Q: The target is a PepSY domain-containing protein from the Rhizobium/Agrobacterium group.

Target sequence: MFKTALAGALTLAALSSLALSSPALADDDNAACTKEPKAKWMTTEAISAKAVAAGYKDVKKVKVEGTCYEVYAKTAKNERAEVVMNPMTGDVVKVETSE

Starting minibinder: SEEELKKFLKQTIIFQKFQIEMNLIALELMKEKSKVPLQELDKIFQKRKSEISPYLSPEFKQAVEQFMNELYVAVYKLQNQ

Folding the sequences together gives this model.
């Protein structure tokens, strides 16, 4: 009459097939901004607008540098700046100025 | 479930009110000839984000950021015409 089974059990576990694609090599924390693929990154126009929102001006170009955008612009004091920004959030990660 | 639907609708209303508010602020900044409309808009956005974020799911938080990215681009283009 009854049966219920259940089981419960156990098992499992194990499967993992997370496809890890890259055991990264690294520990280069200075340049790492995101692990998301470039298809998810905001556009260079959007990152330029975010750089201006953060107080930079005269955006001359945007380059991809590793997992980051590097925005070439000026500070409010007109110093040249290379602004390293997270392509997923637009957060400024590092700024290098000339002089 | 009905409770999930009510929560979704409340968040949709929060998001729609936020969109209207940010659009109006951006228009006013451009009409007033602000010298730094993107900086001023960003300051207002960060404050409003902190006020609404506790009530939003991760998906709505992402929608907020995507909307603001588009608004920033629009303001950036108008400033650079």
């Amino acid at each position: 009459m009854f049966k219920t089974a259940l089981a419960g059990a156990l098992t499992l576990a194990a499967l993992s097939s997370l496809a890890l694609s890259s055991p990264a090599l690294a520990d280069d924390d200075n340049a790492a901004c995101t692990k998301e693929p470039k298809a998810k990154w905001m556009t260079t126009e959007a990152i330029s607008a975010k750089a201006v929102a953060a107080g930079y001006k005269d955006v001359k170009k945007v380059k991809v540098e590793g997992t980051c955008y590097e925005v070439y612009a000026k500070t409010a004091k007109n110093e040249r700046a290379e602004v390293v920004m997270n392509p997923m959030t637009g957060d400024v990660v590092k700024v290098e100025t000339s002089e | 479930s009905e409770e999930e639907l009510k929560k979704f609708l409340k968040q949709t209303i929060i998001f729609q009110k936020f969109q209207i508010e940010m659009n109006l602020i951006a228009l006013e900044l451009m009409k007033e000839k602000s010298k730094v409309p993107l900086q001023e808009l960003d300051k207002i956005f960060q404050k409003r984000k902190s006020e609404i974020s506790p009530y939003l799911s991760p998906e709505f938080k992402q929608a907020v950021e995507q909307f603001m990215n588009e608004l920033y681009v629009a303001v950036y283009k108008l400033q650079n015409q």

All structures and binding effects here come from computation, not measurement.

The first round changes the binder's leucine 38 to phenylalanine and aspartate 42 to serine. Leu38 rests against the target's Ala49, Val52 and Ala53, and Asp42 against Ala53. What is the expected outcome for binding?

A: It is likely much impaired relative to the starting design, which remains the running best. No reliable pose emerges. A phenyl ring may be too bulky against these small helix residues, though the serine could also be responsible.

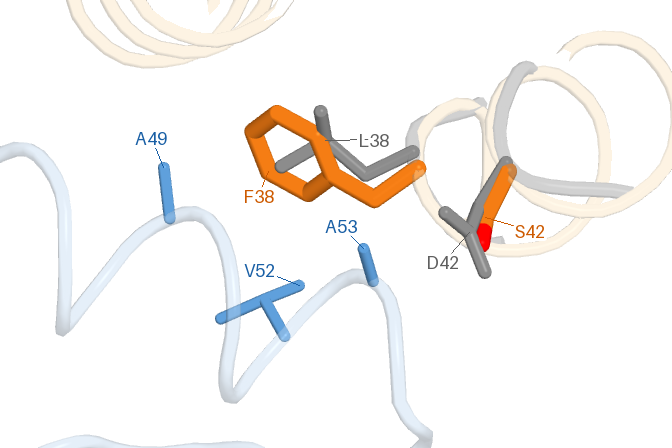
Leucine 38 to phenylalanine and aspartate 42 to serine, overlaid on the earlier pose near Ala49, Val52 and Ala53, with old side chains gray, new ones orange and target residues blue. Here and below, any dashes link polar atoms that lie close in one sampled model; the text follows the consensus of the predictions, so the two can differ.

Q: The binder's Lys77 lies against the target's Glu45 and forms a salt bridge with it. Will the target be bound less tightly after changing lysine 77 to tyrosine?

A: Yes, far less tightly by prediction, and the change is dropped. The binder has no dependable placement. Tyrosine cannot supply a positive charge, which suggests that the pairing with Glu45 helps anchor the complex.

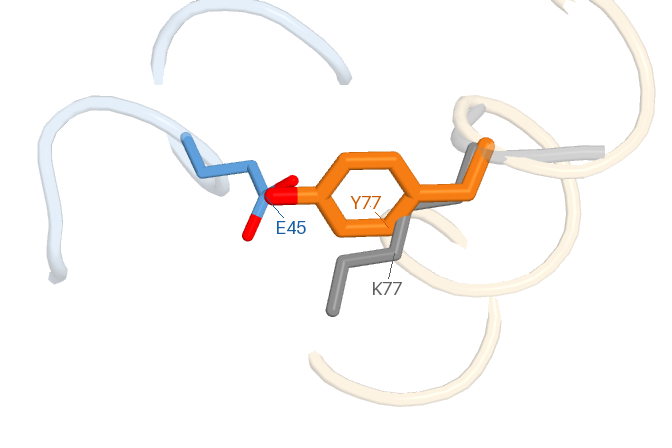
Lysine 77 to tyrosine, overlaid on the earlier pose beside the target's Glu45.

Q: In the binder's third helix, Asn69 grazes the target's Met42 and Lys50, while Tyr72 packs against Lys50 and Ala53. Good or bad for binding: asparagine 69 to glutamine with tyrosine 72 to glutamate?

A: Bad, as modelled, so neither is kept. In a shifted pose, Gln69 meets Met42 and Ala46, and Glu72 forms a salt bridge with Lys50 but no longer reaches Ala53. The new charge pair may not repay the loss of the ring's broad surface, although the two changes cannot be separated.

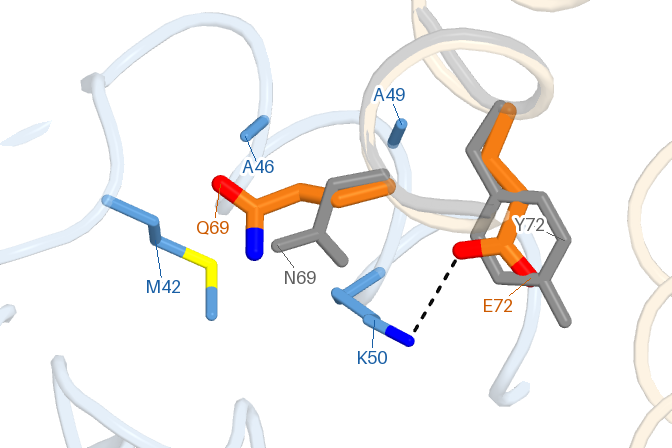
Tyrosine 72 to glutamate and asparagine 69 to glutamine near the target's Met42, Ala46, Ala49 and Lys50, with the old binder overlaid on the new pose.

Q: The binder's Gln39 brushes the target's Val52, Ala53 and Gly55, and its Tyr76 covers Glu45, Ser48, Ala49 and Val52. Does changing glutamine 39 to asparagine and tyrosine 76 to leucine hurt or help?

A: It is predicted to hurt badly, and the starting design stays. No trustworthy pose is found. Leucine probably cannot span the helix turns that tyrosine covers, but shortening residue 39 may contribute too.

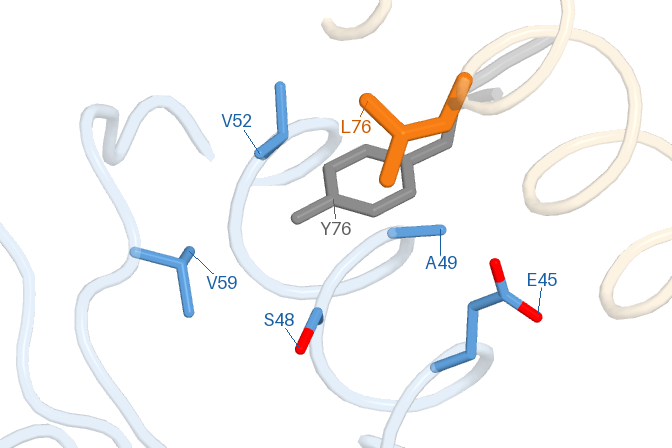
Tyrosine 76 to leucine, overlaid on the earlier pose near the target's Glu45, Ser48, Ala49, Val52 and Val59.

Q: Neither Gln16, in the binder's first helix, nor Met68, in its third, holds a steady contact with the target. Does changing glutamine 16 to glutamate and methionine 68 to glutamate weaken the interaction?

A: No, the predicted interaction tightens, and this becomes the running best. The pose moves, and Glu68 lies against the target's Lys50 in a salt bridge, while Glu16 has no lasting contact. The bridge is the likelier cause, since it engages Lys50 while keeping Tyr72, but neither change is tried alone.

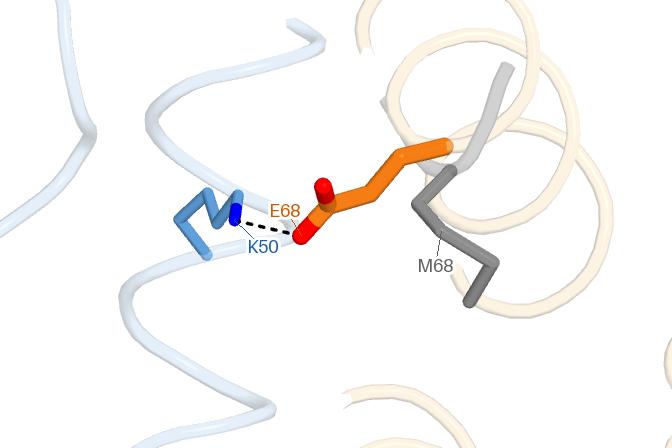
Methionine 68 to glutamate beside the target's Lys50.

Q: The binder's Val36 sits in a loop without a stable target contact, and Asp42 rests on the target's Ala53. What do valine 36 to asparagine and aspartate 42 to asparagine do to binding?

A: They enhance computed binding, and both join the running best. With the pose adjusted, Asn36 hydrogen-bonds to the target's backbone at Val52. Asn42 does the same at Ala53 and still packs there. Near the end of a helix, backbone carbonyls are often free to accept hydrogen bonds, which an amide can donate and valine or charged aspartate cannot. That plausibly explains the pair's gain.

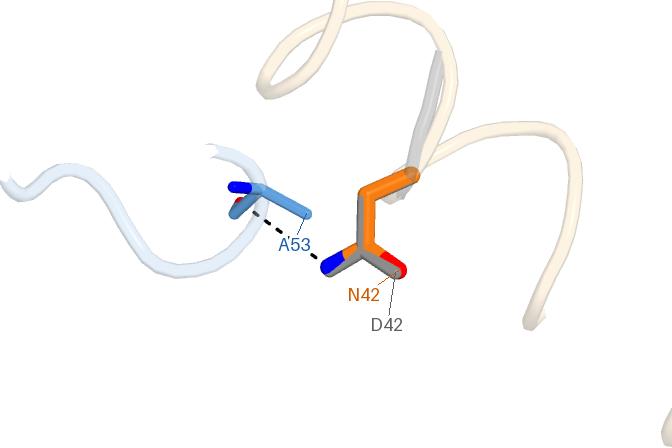
Aspartate 42 to asparagine beside the target's Ala53, with the old binder overlaid on the new pose.

Q: The binder's Val73 packs against the target's Glu45 and Ala46. How is valine 73 to alanine expected to compare with the running best?

A: Binding is likely impaired, so valine stays. Ala73 touches the same residues, but the pose shifts. The binder's Asn69 gains packing on Met42, while Asn36 loses its hydrogen bond and Tyr76 its contact with Glu45. Valine's bulk seems to hold the helices in an arrangement that other contacts depend on.

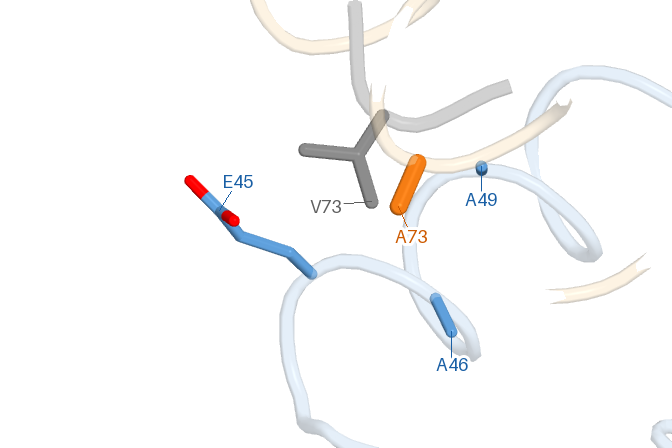
Valine 73 to alanine near the target's Glu45, Ala46 and Ala49.

Q: The binder's Gln39 now lies against the target's Ala53 and Gly55, while Leu71 has no steady target contact. Will binding be less tight after glutamine 39 to threonine and leucine 71 to alanine?

A: Yes, the prediction is much weaker, with no convincing pose, and both are discarded. Threonine may be too short to reach the end of the target's helix, or Leu71 may support the binder's own fold. Both rounds that shorten residue 39 fare badly, but each includes another change.

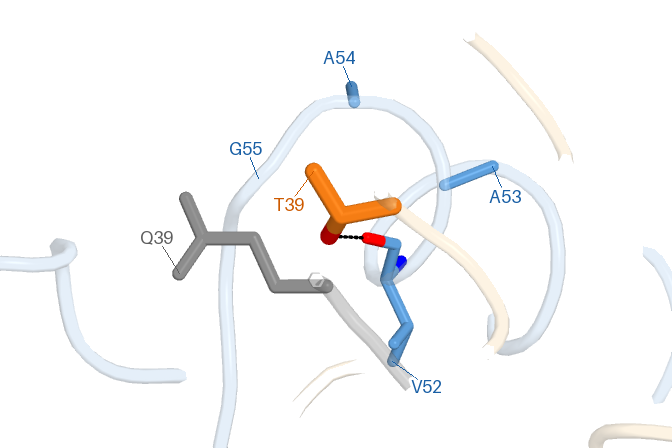
Glutamine 39 to threonine near the target's Val52, Ala53, Ala54 and Gly55.

Q: The binder's Glu70 makes no lasting target contact, and Lys77 still pairs with the target's Glu45. Are glutamate 70 to tyrosine and lysine 77 to histidine good or bad for binding?

A: Bad, according to the prediction, and the running best holds. Tyr70 finds no partner. His77 touches Glu45 and hydrogen-bonds to it, but the salt bridge is gone. The shifted pose also loses the Asn36 hydrogen bond, Gln39's contact with Ala53 and Tyr76's with Glu45. Mostly neutral histidine looks like a poor substitute for lysine, consistent with the tyrosine result at 77.

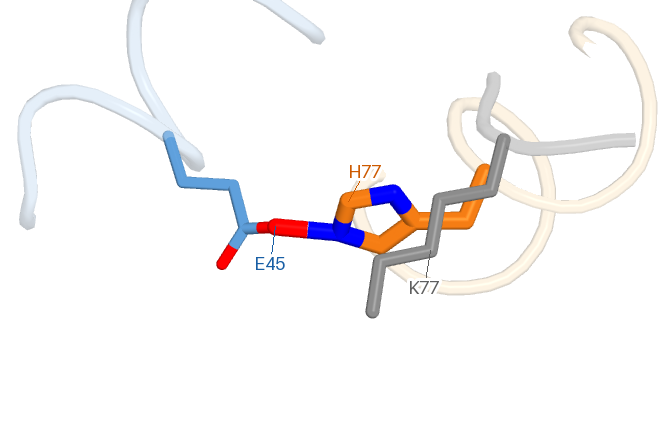
Lysine 77 to histidine beside the target's Glu45.

Q: Say whether glutamate 70 to glutamine, alone at that same non-contacting binder position, hurts or helps.

A: Neither, in the model, so glutamate is retained. The pose moves, but Gln70 has no steady contact either. The charge here appears to matter little.

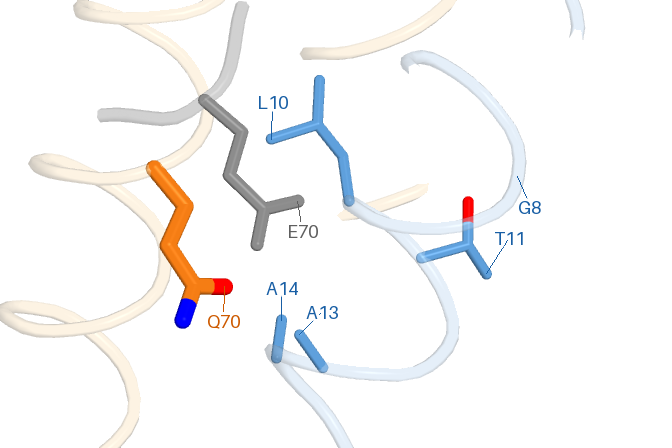
Glutamate 70 to glutamine, shown with the target's Gly8, Leu10, Thr11, Ala13 and Ala14.

Q: Leu27, in the binder's first helix, has no stable target contact, and Tyr72 rests on the target's Lys50 and Ala53. Do leucine 27 to tryptophan and tyrosine 72 to methionine weaken the interaction?

A: Yes, they are predicted to weaken it greatly and are not kept. Trp27 reaches the target's Lys3, but Met72 only skims Ala49, and Asn36 loses its hydrogen bond as the pose shifts. Both replacements of Tyr72 give up Ala53, suggesting that the ring matters, though the bulky tryptophan could share the blame.

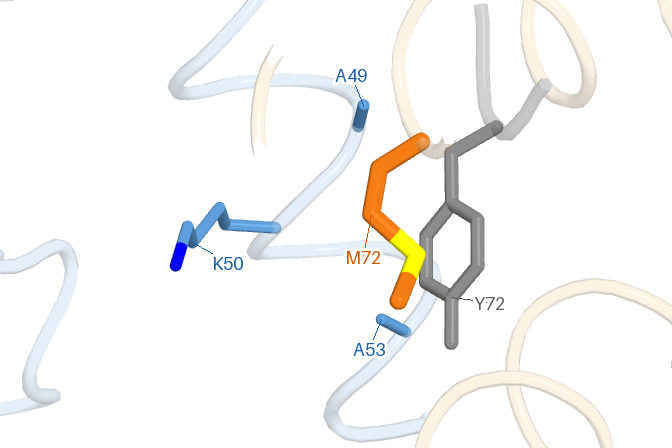
Tyrosine 72 to methionine near the target's Ala49, Lys50 and Ala53.

Q: Gln19, also in the binder's first helix, makes no consistent target contact. What does glutamine 19 to asparagine do?

A: It leaves predicted binding about the same, and the running best stands. Asn19 gains no contact, so shortening this amide probably has little interface to disturb.

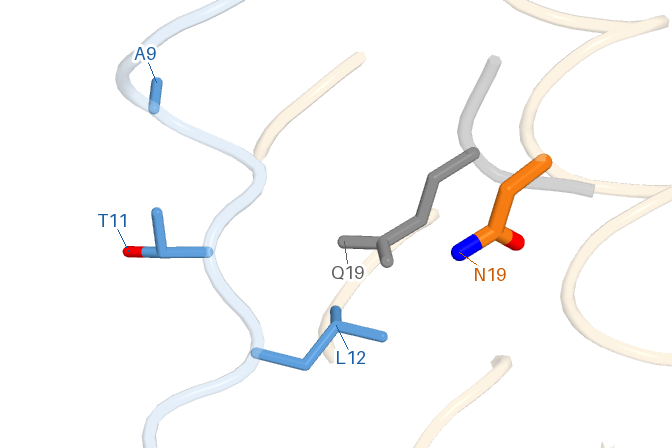
Glutamine 19 to asparagine, shown with the target's Ala9, Thr11 and Leu12.

Q: The binder's Asn23 has no steady target contact, while Asn36 hydrogen-bonds to the backbone of the target's Val52. What is expected from asparagine 23 to glutamine with asparagine 36 to glutamate?

A: Binding is likely impaired relative to the running best, so both are set aside. In an altered pose, Gln23 meets the target's Leu10, but Glu36 holds no contact. A carboxylate cannot donate a hydrogen bond to a backbone carbonyl, which may account for the decline.

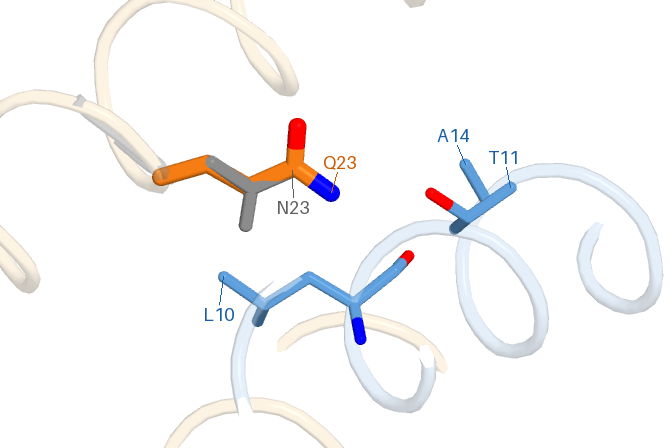
Asparagine 23 to glutamine near the target's Leu10, Thr11 and Ala14, with the old binder overlaid on the new pose.

Q: The binder's Asn69 only lightly touches the target's Met42 and Lys50. Will the target be bound less tightly after asparagine 69 to isoleucine?

A: No, more tightly by prediction, making this the running best. The pose shifts and Ile69 brushes Met42 and Ala46. Such light contacts do not explain the gain well. Isoleucine may suit these nonpolar neighbours, or favor the binder's helix more than asparagine does.

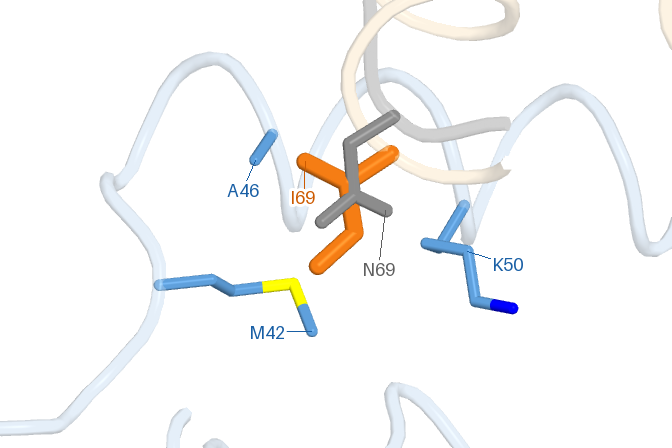
Asparagine 69 to isoleucine near the target's Met42, Ala46 and Lys50.

Q: The binder's Glu16 now grazes the target's Leu12, and Glu68 forms its salt bridge with Lys50. Good or bad: glutamate 16 to glycine with glutamate 68 to methionine?

A: Very bad for modelled binding, so both glutamates stay. Neither new residue keeps a target contact. The pose moves, costing the Asn36 hydrogen bond, Leu38's packing on Ala49 and Gln39's on Ala53. This supports a role for the Lys50 bridge, although glycine may also destabilize the first helix.

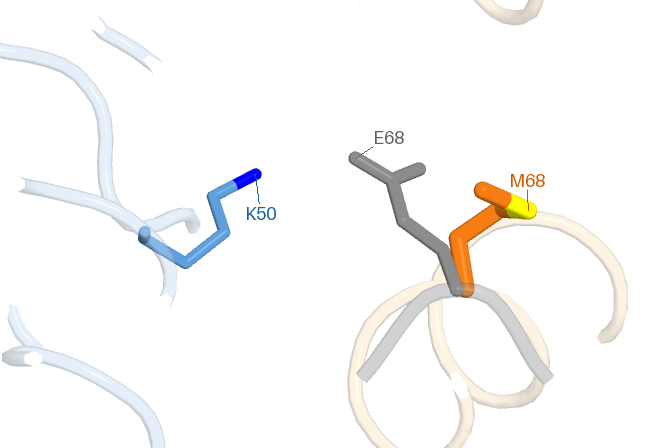
Glutamate 68 to methionine beside the target's Lys50.

Q: Glu59, in the binder's third helix, lies against the target's Leu18. Does glutamate 59 to glutamine hurt or help?

A: Neither, as computed, and the change is not adopted. The pose shifts and Gln59 has no steady contact, suggesting that the touch on Leu18 contributes little.

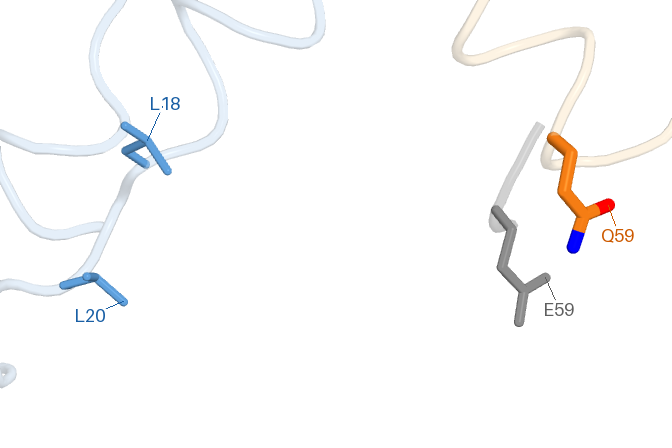
Glutamate 59 to glutamine near the target's Leu18 and Leu20.

Q: Which design is best overall?

A: It carries Glu16, Asn36, Asn42, Glu68 and Ile69. It is predicted to bind far better than the starting design, with a confidently modelled interface.

Final sequence: SEEELKKFLKQTIIFEKFQIEMNLIALELMKEKSKNPLQELNKIFQKRKSEISPYLSPEFKQAVEQFEIELYVAVYKLQNQ

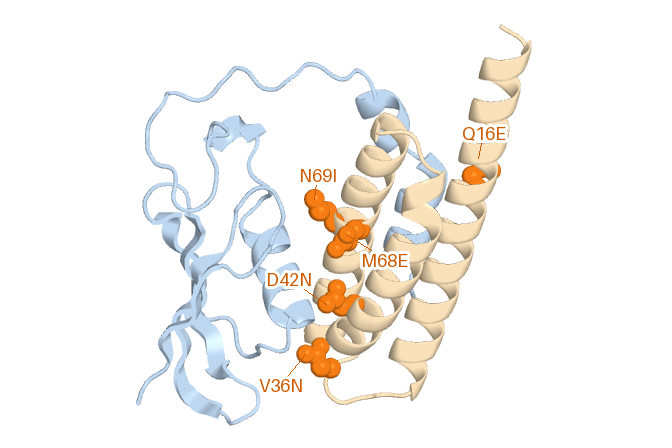
The final complex, with the target pale blue, the binder pale orange and side chains that differ from the start as orange spheres.

Q: What does this target want from a binder?

A: The predictions favor covering the target's helix from Glu45 to Ala53 with closely fitting side chains: leucine at binder position 38, valine at 73 and tyrosines at 72 and 76, with isoleucine alongside at 69. They favor opposite charges for that helix's charged residues, with Lys77 facing Glu45 and Glu68 facing Lys50. At its end they favor amides, with Asn36 and Asn42 bonding to the backbone of Val52 and Ala53, and Gln39 reaching Gly55.

The binder's Phe15, Phe60, Ala63 and Leu78 also touch the target's N-terminal stretch, but their importance is untested. Conservative changes at 19, 59 and 70 make little predicted difference.

The clearest things to avoid are removing the charge at 77 and shrinking 73. On the evidence of paired changes, the predictions also disfavor replacing either tyrosine, enlarging 38, shortening 39, putting an acid at 36 and giving up the acid at 68.